Biochemist: The target is an antibiotic biosynthesis monooxygenase from Alphaproteobacteria: MFAEGGAFMIHVIATITLKPGALDAFRDAAMHCIEGTRAEPGCVVYDLNASVTNSNRVVFVEQWKSRDDLEAHFTRPHMKAFREATAGLVESRSVEVIHPERIETL

The starting binder is a nanobody, numbered sequentially along its chain: ELQLVESGGGLVQAGGSLTVSCAASGRTDISRATGWSRQAPGKERELVAVIASNGGTSYADTVKGRFTISRDNAKNTLYLQMNSLKPEDTAMYYCAAGFDPFGDADYWGQGTQVTVSG

Structure prediction before any mutation:
Amino acid sequence: MFAEGGAFMIHVIATITLKPGALDAFRDAAMHCIEGTRAEPGCVVYDLNASVTNSNRVVFVEQWKSRDDLEAHFTRPHMKAFREATAGLVESRSVEVIHPERIETL
Amino acid sequence: ELQLVESGGGLVQAGGSLTVSCAASGRTDISRATGWSRQAPGKERELVAVIASNGGTSYADTVKGRFTISRDNAKNTLYLQMNSLKPEDTAMYYCAAGFDPFGDADYWGQGTQVTVSG
Repeated sequence: MFAEGGAFMIHVIATITLKPGALDAFRDAAMHCIEGTRAEPGCVVYDLNASVTNSNRVVFVEQWKSRDDLEAHFTRPHMKAFREATAGLVESRSVEVIHPERIETL
Repeated sequence: ELQLVESGGGLVQAGGSLTVSCAASGRTDISRATGWSRQAPGKERELVAVIASNGGTSYADTVKGRFTISRDNAKNTLYLQMNSLKPEDTAMYYCAAGFDPFGDADYWGQGTQVTVSG
């Protein structure tokens, strides 16, 4: 759908290393956040993926219509609630915002 | 290089008010959220208030309704107005910029101490 012509969105990869045994609690906390986030007008893709080779690694794969839409996401009530619910479950994280010059759909 | 300098901390009686300020200098084109965190002795750092580039705000439940974050773009200054202060608000208050969605920030100031007595 997106990635055609001169319209560029941004991608986000948020890789999260969980504390041992935290996956089920993290997933449960994320379900409401995912639902709320997918309803945001600027959200194109918001999906939480568990690594099949590392049970302590999860990855948010996201697409946003603009950098401003991603900024608006930060202050949403569901994001505040998510940060609070998961504060004790996360060992570390890396958040990458990718500004593509071009996107091809094959 | 973005530099953040806090000021305005001090001693205040419970129930009182105080405004802390954060002056930004250097590279001021950061478009990510900016805000305030605090750390009380023996406690972990707590995100207190954030203002996004679009003006949206978010507050910790412990301060909502009492604290107000604002920004003066002409002066490159971030403010935190703190009303109805309580002894449990006693902490080092840090200005921060470049917040990610999980509450970590790339740039931090040195902090300003707020002490609430009574």

Structural biologist: All the structures and outcomes here are computed predictions, untested by experiment.

Biochemist: What happens with V to M at position 50 and F to D at position 102 of the binder?

Structural biologist: Predicted affinity is lower, so the starting design stays. Originally, V50 in CDR2 rests against target F74, and F102 in CDR3 sits among target I16, F60, F82, R93 and V95. A charge probably suits that largely hydrophobic pocket poorly, but this design cannot be placed reliably on the target, so its contacts are unknown.

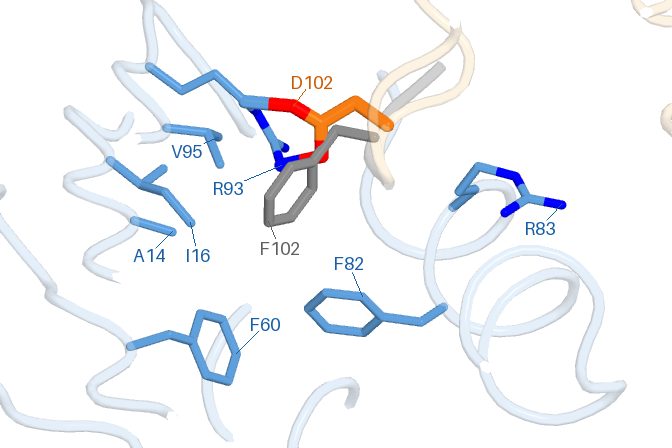
F to D at position 102 near target I16, F60 and F82, with the old side chain gray, the new one orange and target residues blue. Only one of the repeated predictions is pictured each time, with dashes for its possible hydrogen bonds; the discussion ignores those that don't recur across predictions.

Biochemist: And A to L at position 33, in CDR1?

Structural biologist: That is predicted to be advantageous and is carried forward. Like alanine, leucine touches target F74 and makes a backbone hydrogen bond to target E71, but it also lies against E71, probably filling spare room. Binder S53 gains hydrogen bonds to target D68 and E71.

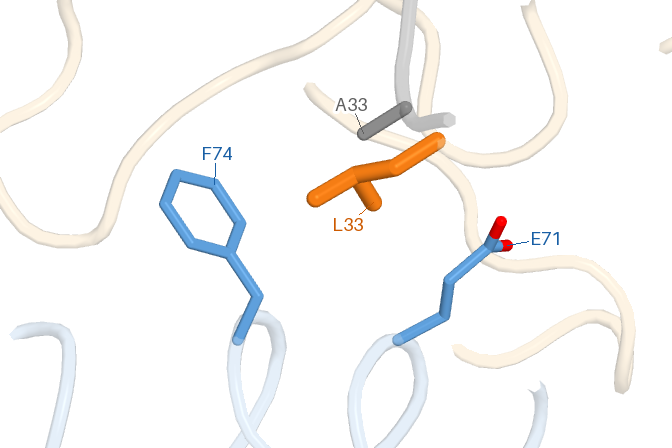
A to L at position 33, beside target E71 and F74.

Biochemist: What about D to S at both positions 29 and 106?

Structural biologist: Predicted affinity is higher, making this the best design so far. Neither position holds a lasting contact with the target, before or after. Elsewhere, binder L47 meets target F74, while binder D104 loses its salt bridge to target R93. Shedding negative charge may help, but the contacts offer no clear explanation.

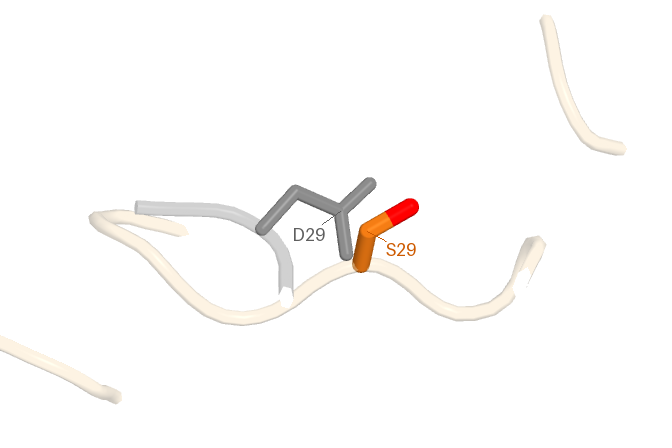
D to S at position 29, with the old binder laid onto the new pose and no target residue close enough to draw.

Biochemist: In CDR3, how about P to L at position 101 with F to Q at position 102?

Structural biologist: The pair is predicted to be severely damaging. L101 keeps proline's contact with target V95 and adds M79. Q102 hydrogen-bonds to target T86 but gives up target I16, F26, F82 and V90. Losing that hydrophobic packing is a likely cause, though the replacements cannot be judged separately.

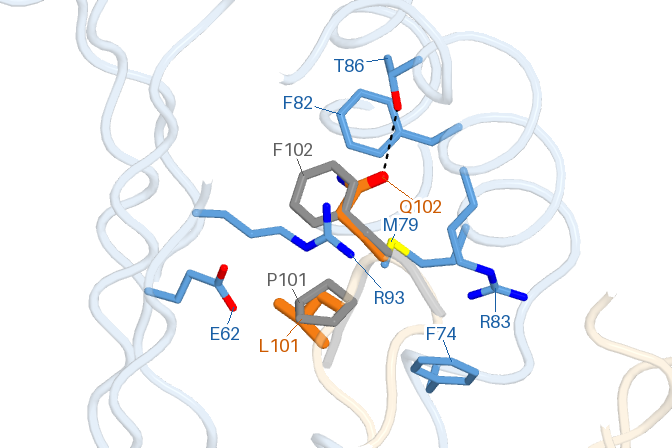
P to L at position 101 and F to Q at position 102, near target M79, F82 and T86.

Biochemist: And S to N at position 53 with F to S at position 102?

Structural biologist: Predicted affinity is far lower than for the best design so far. N53 still bonds to target D68 but loses the side-chain hydrogen bond to target E71. Small, polar S102 retains only target R93, presumably leaving the pocket unfilled. Binder R32 also loses its salt bridges to target D68 and E71.

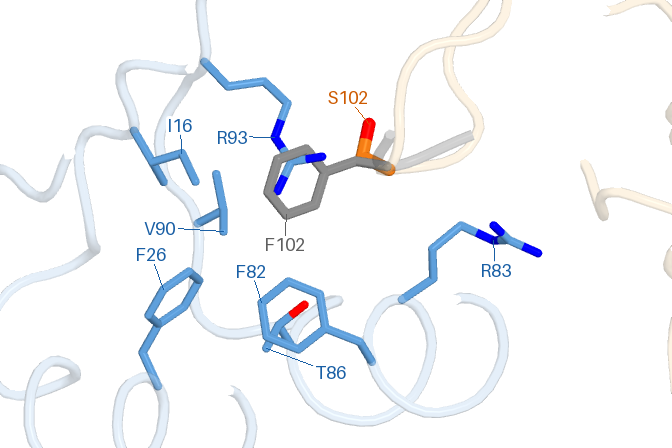
F to S at position 102, with target I16, F26, F82, V90 and R93.

Biochemist: What follows from D to S at position 100 and G to K at position 103?

Structural biologist: A much lower predicted affinity. Neutral serine forfeits the salt bridge from D100 to target R93. G103 lightly brushes target F74 and R83, and lysine finds no stable partner there. The salt bridges of binder R32 disappear too, so several losses may contribute.

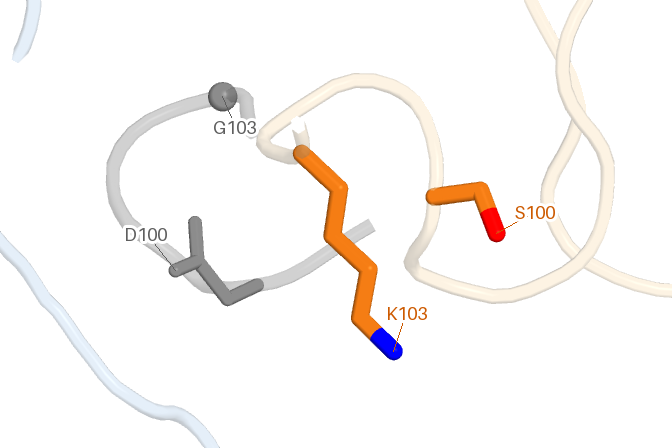
D to S at position 100 and G to K at position 103, with the old binder laid onto the new pose and no target residue close enough to draw.

Biochemist: What about just G to A at position 103?

Structural biologist: It is predicted to be very damaging. Both residues only graze target F74 and R83, so contacts don't explain it. The loop may need a backbone conformation that glycine adopts more easily than other residues.

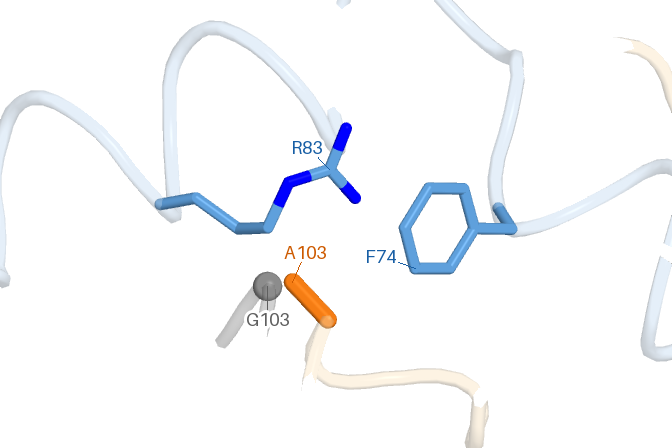
G to A at position 103, near target F74 and R83.

Biochemist: And P to T at position 101?

Structural biologist: Predicted affinity is lower. Proline sits against target V95, whereas threonine merely skims it and its surroundings. Binder F102 also trades target F26 and V90 for V95, suggesting that the rigid proline helps position its neighbour.

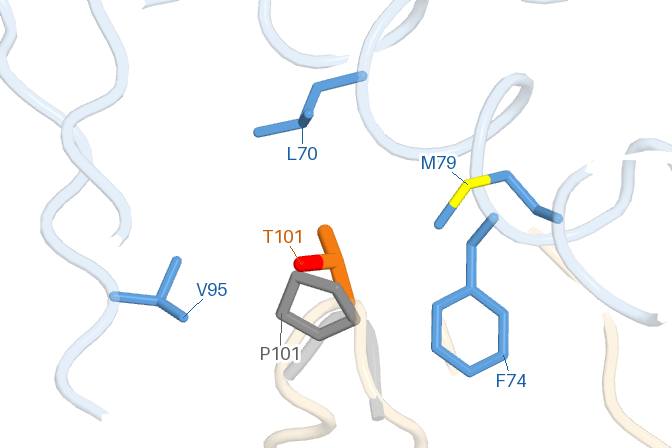
P to T at position 101, among target L70, F74, M79 and V95.

Biochemist: How does the design with L to F at position 33 and T to P at position 34 fare?

Structural biologist: Its predicted affinity is far lower. F33 still touches target E71 and F74, but the backbone hydrogen bond to E71 goes, as do binder R32's salt bridges. Position 34 makes no consistent contact in either form. The bulky ring, the proline or both may distort CDR1.

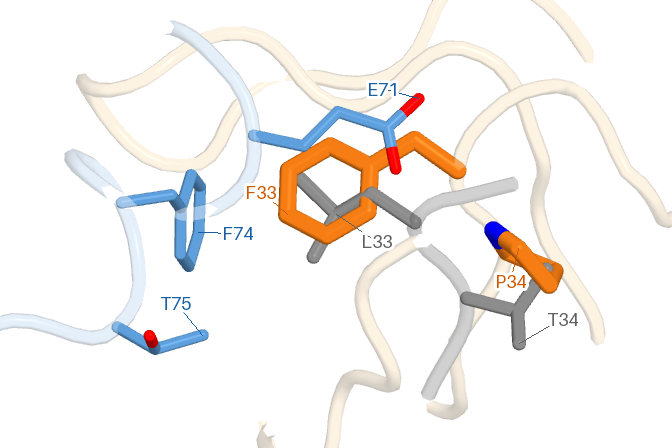
L to F at position 33 and T to P at position 34, with target E71, F74 and T75.

Biochemist: What about A to N at position 52 with P to Y at position 101?

Structural biologist: Together they are predicted to be damaging. N52 keeps alanine's contact with target E71 and adds a hydrogen bond to target T75. Y101 reaches beyond target V95 to V12, L70, H73 and M79, and hydrogen-bonds to target E62. Binder F102 loses target F26, so these gains may come at the cost of its fit.

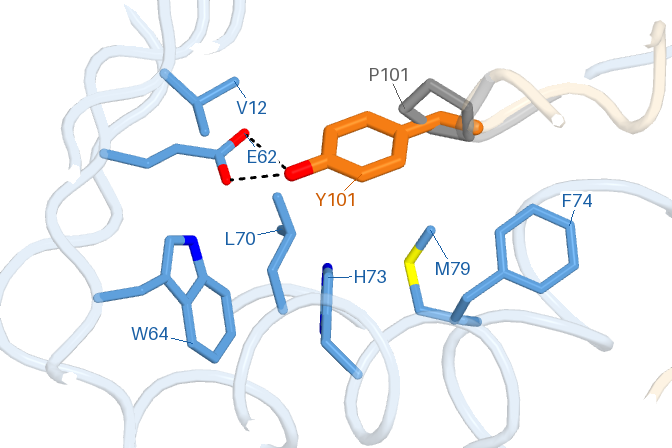
P to Y at position 101, among target V12, E62, L70, H73 and M79.

Biochemist: In CDR2, what do S to D at position 58 and Y to R at position 59 do?

Structural biologist: They leave predicted affinity lower. D58 keeps serine's contact with target T75 and adds salt bridges to target K80 and R83. R59 makes a backbone hydrogen bond to that lysine, which tyrosine hardly reaches. The contacts don't account for the result, although salt bridges often fail to repay the cost of stripping water from their charges.

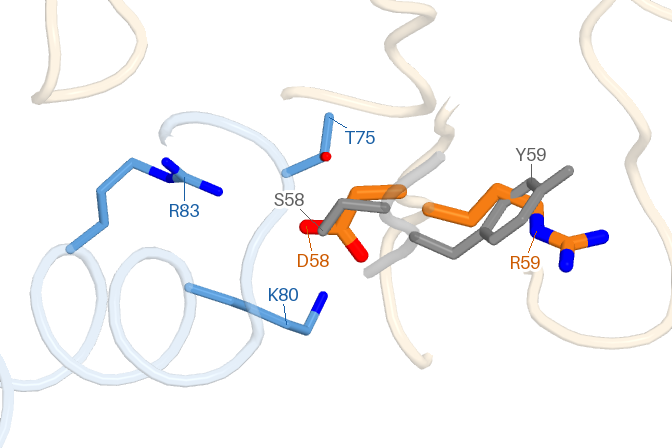
S to D at position 58 and Y to R at position 59, near target T75, K80 and R83.

Biochemist: And S to Y at position 58 with D to E at position 104?

Structural biologist: This pair is predicted to be damaging. Y58 touches target K80 as well as T75, and E104 leans on target R93, which D104 only grazes. However, binder R32 loses its salt bridge to target D68 and its packing against target E71, which may outweigh the additions.

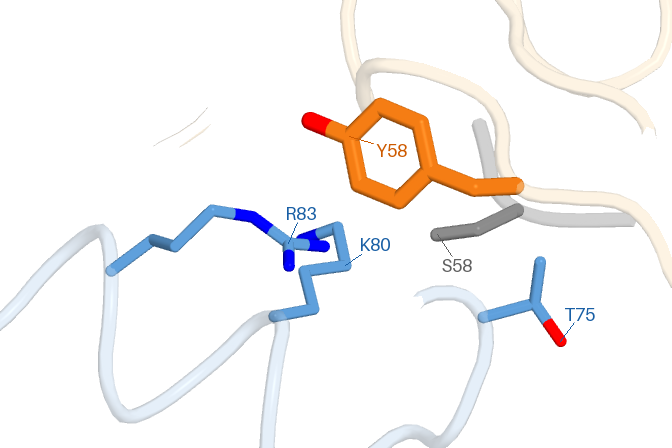
S to Y at position 58, beside target T75, K80 and R83.

Biochemist: What about L to P at position 33?

Structural biologist: Predicted affinity is much lower. Proline still touches target E71 and F74, but it has no amide hydrogen, and leucine's backbone hydrogen bond to E71 vanishes. Binder R32 gains a backbone bond to that glutamate yet loses its salt bridges, suggesting a poorer arrangement of CDR1.

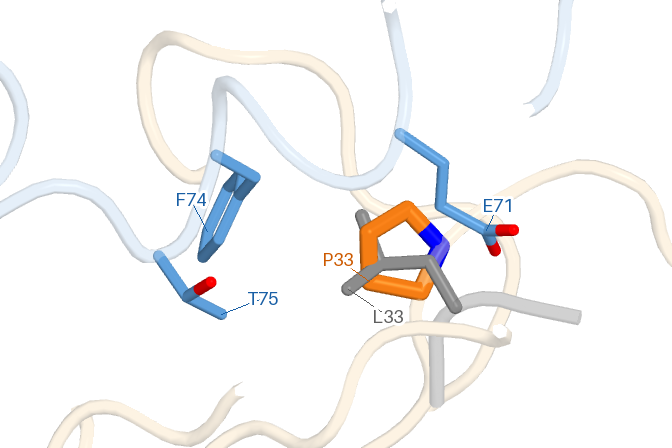
L to P at position 33, with target E71, F74 and T75.

Biochemist: And T to I at position 28 with G to D at position 56?

Structural biologist: The combination is predicted to be advantageous, giving a new best design so far. Position 28 has no regular target partner either way. Where G56 scarcely meets target T75, D56 settles against it and forms a salt bridge with target R76. That is a plausible source of the gain, though neither replacement appears alone.

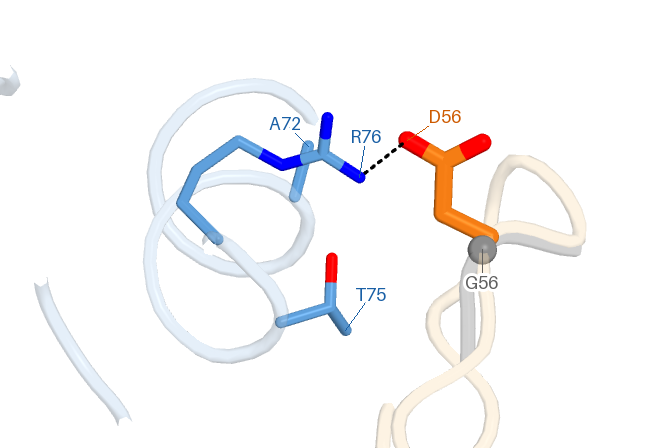
G to D at position 56, near target A72, T75 and R76.

Biochemist: What does F to Y at position 102 do?

Structural biologist: Predicted affinity is lower than for that new best design. Tyrosine hydrogen-bonds to target Y46 and E62, exchanging target I16, F26 and V90 for A14, F60, M79 and V95. Binder D100 loses its salt bridge to target R93. The hydroxyl seems to draw the ring into a less favorable position.

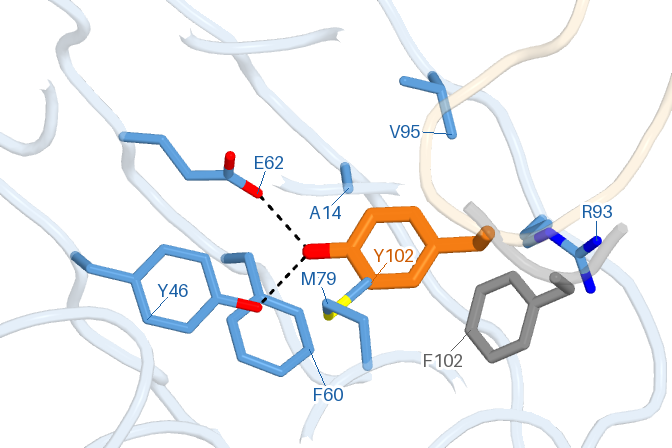
F to Y at position 102, among target A14, Y46, F60, E62 and M79.

Biochemist: How about D to Y at both positions 100 and 104?

Structural biologist: That is predicted to be highly damaging. Y100 lies against target V95 and Y104 against target R93, but D100's salt bridge to that arginine is gone. Aromatic contact appears to be a poor substitute for negative charge here.

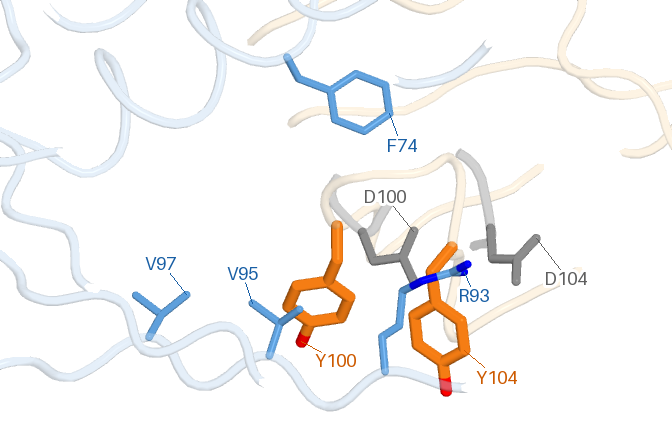
D to Y at positions 100 and 104, with target F74, R93, V95 and V97.

Biochemist: And S to D at position 58 with P to V at position 101?

Structural biologist: Predicted affinity is far lower. D58 again pairs with target K80 and R83. V101 contacts target M79 instead of V95, and binder F102 loses target V90. This fits the idea that proline organizes CDR3, although D58 may share responsibility.

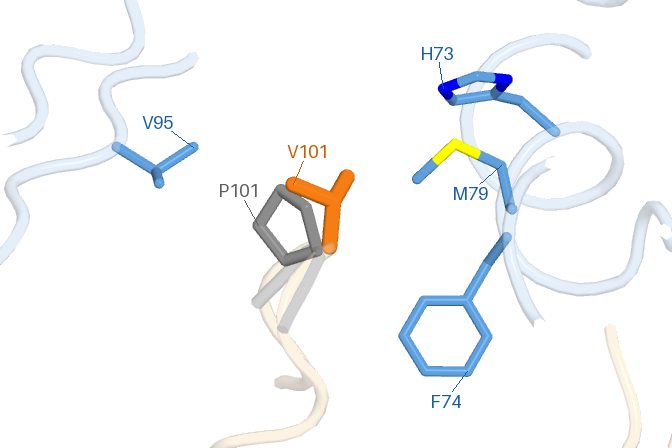
P to V at position 101, near target H73, F74, M79 and V95.

Biochemist: What about R to W at position 32?

Structural biologist: The replacement is predicted to be damaging. Arginine forms salt bridges with target D68 and E71, while tryptophan only brushes E71. Those attractions apparently outweigh any repulsion from nearby target R67.

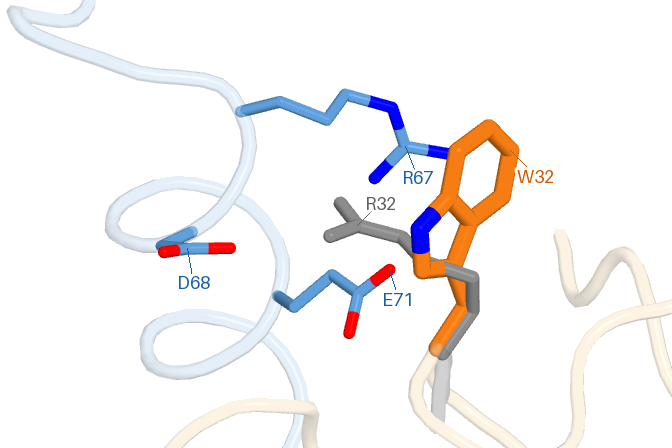
R to W at position 32, beside target R67, D68 and E71.

Biochemist: And L to N at position 33 with D to G at position 56?

Structural biologist: This design has a much lower predicted affinity. N33 keeps leucine's contacts and adds hydrogen bonds to target E71, yet binder R32 loses its salt bridges. G56 gives up the bridge to target R76. Either loss could matter.

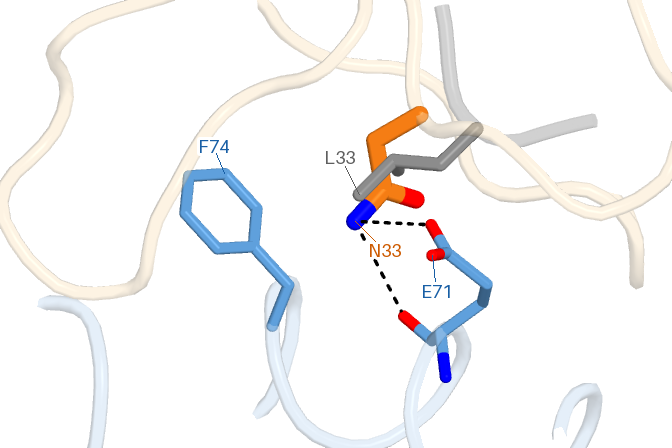
L to N at position 33, with target E71 and F74.

Biochemist: Which design is best overall?

Structural biologist: The one combining T to I at position 28, D to S at positions 29 and 106, A to L at position 33 and G to D at position 56. Its predicted affinity is far higher than the starting design's, and its interface is modelled with confidence.

Its sequence is: ELQLVESGGGLVQAGGSLTVSCAASGRISISRLTGWSRQAPGKERELVAVIASNGDTSYADTVKGRFTISRDNAKNTLYLQMNSLKPEDTAMYYCAAGFDPFGDASYWGQGTQVTVSG

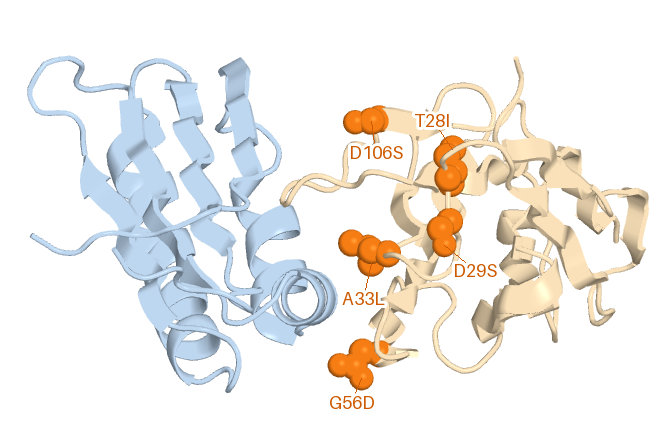
The final complex, with the target pale blue, the binder pale orange and side chains that differ from the start as orange spheres.

Biochemist: So what does this target want from a binder?

Structural biologist: The predictions favor a hydrophobic centre bordered by matched charges. Binder F102 fills the pocket of target I16, F26, F82 and V90, while binder L33, L47, V50 and F99 gather around target F74. At the edges, they favor positive R32 and hydrogen-bonding S53 facing target D68 and E71, acidic D56 facing target R76, and acidic D100 facing target R93.

They also favor keeping binder P101 and G103, probably for loop shape, and leucine at position 33 with its backbone hydrogen bond intact. They argue against polar groups at position 102, proline at position 33, and extra contacts that come at the expense of the pocket or the existing salt bridges.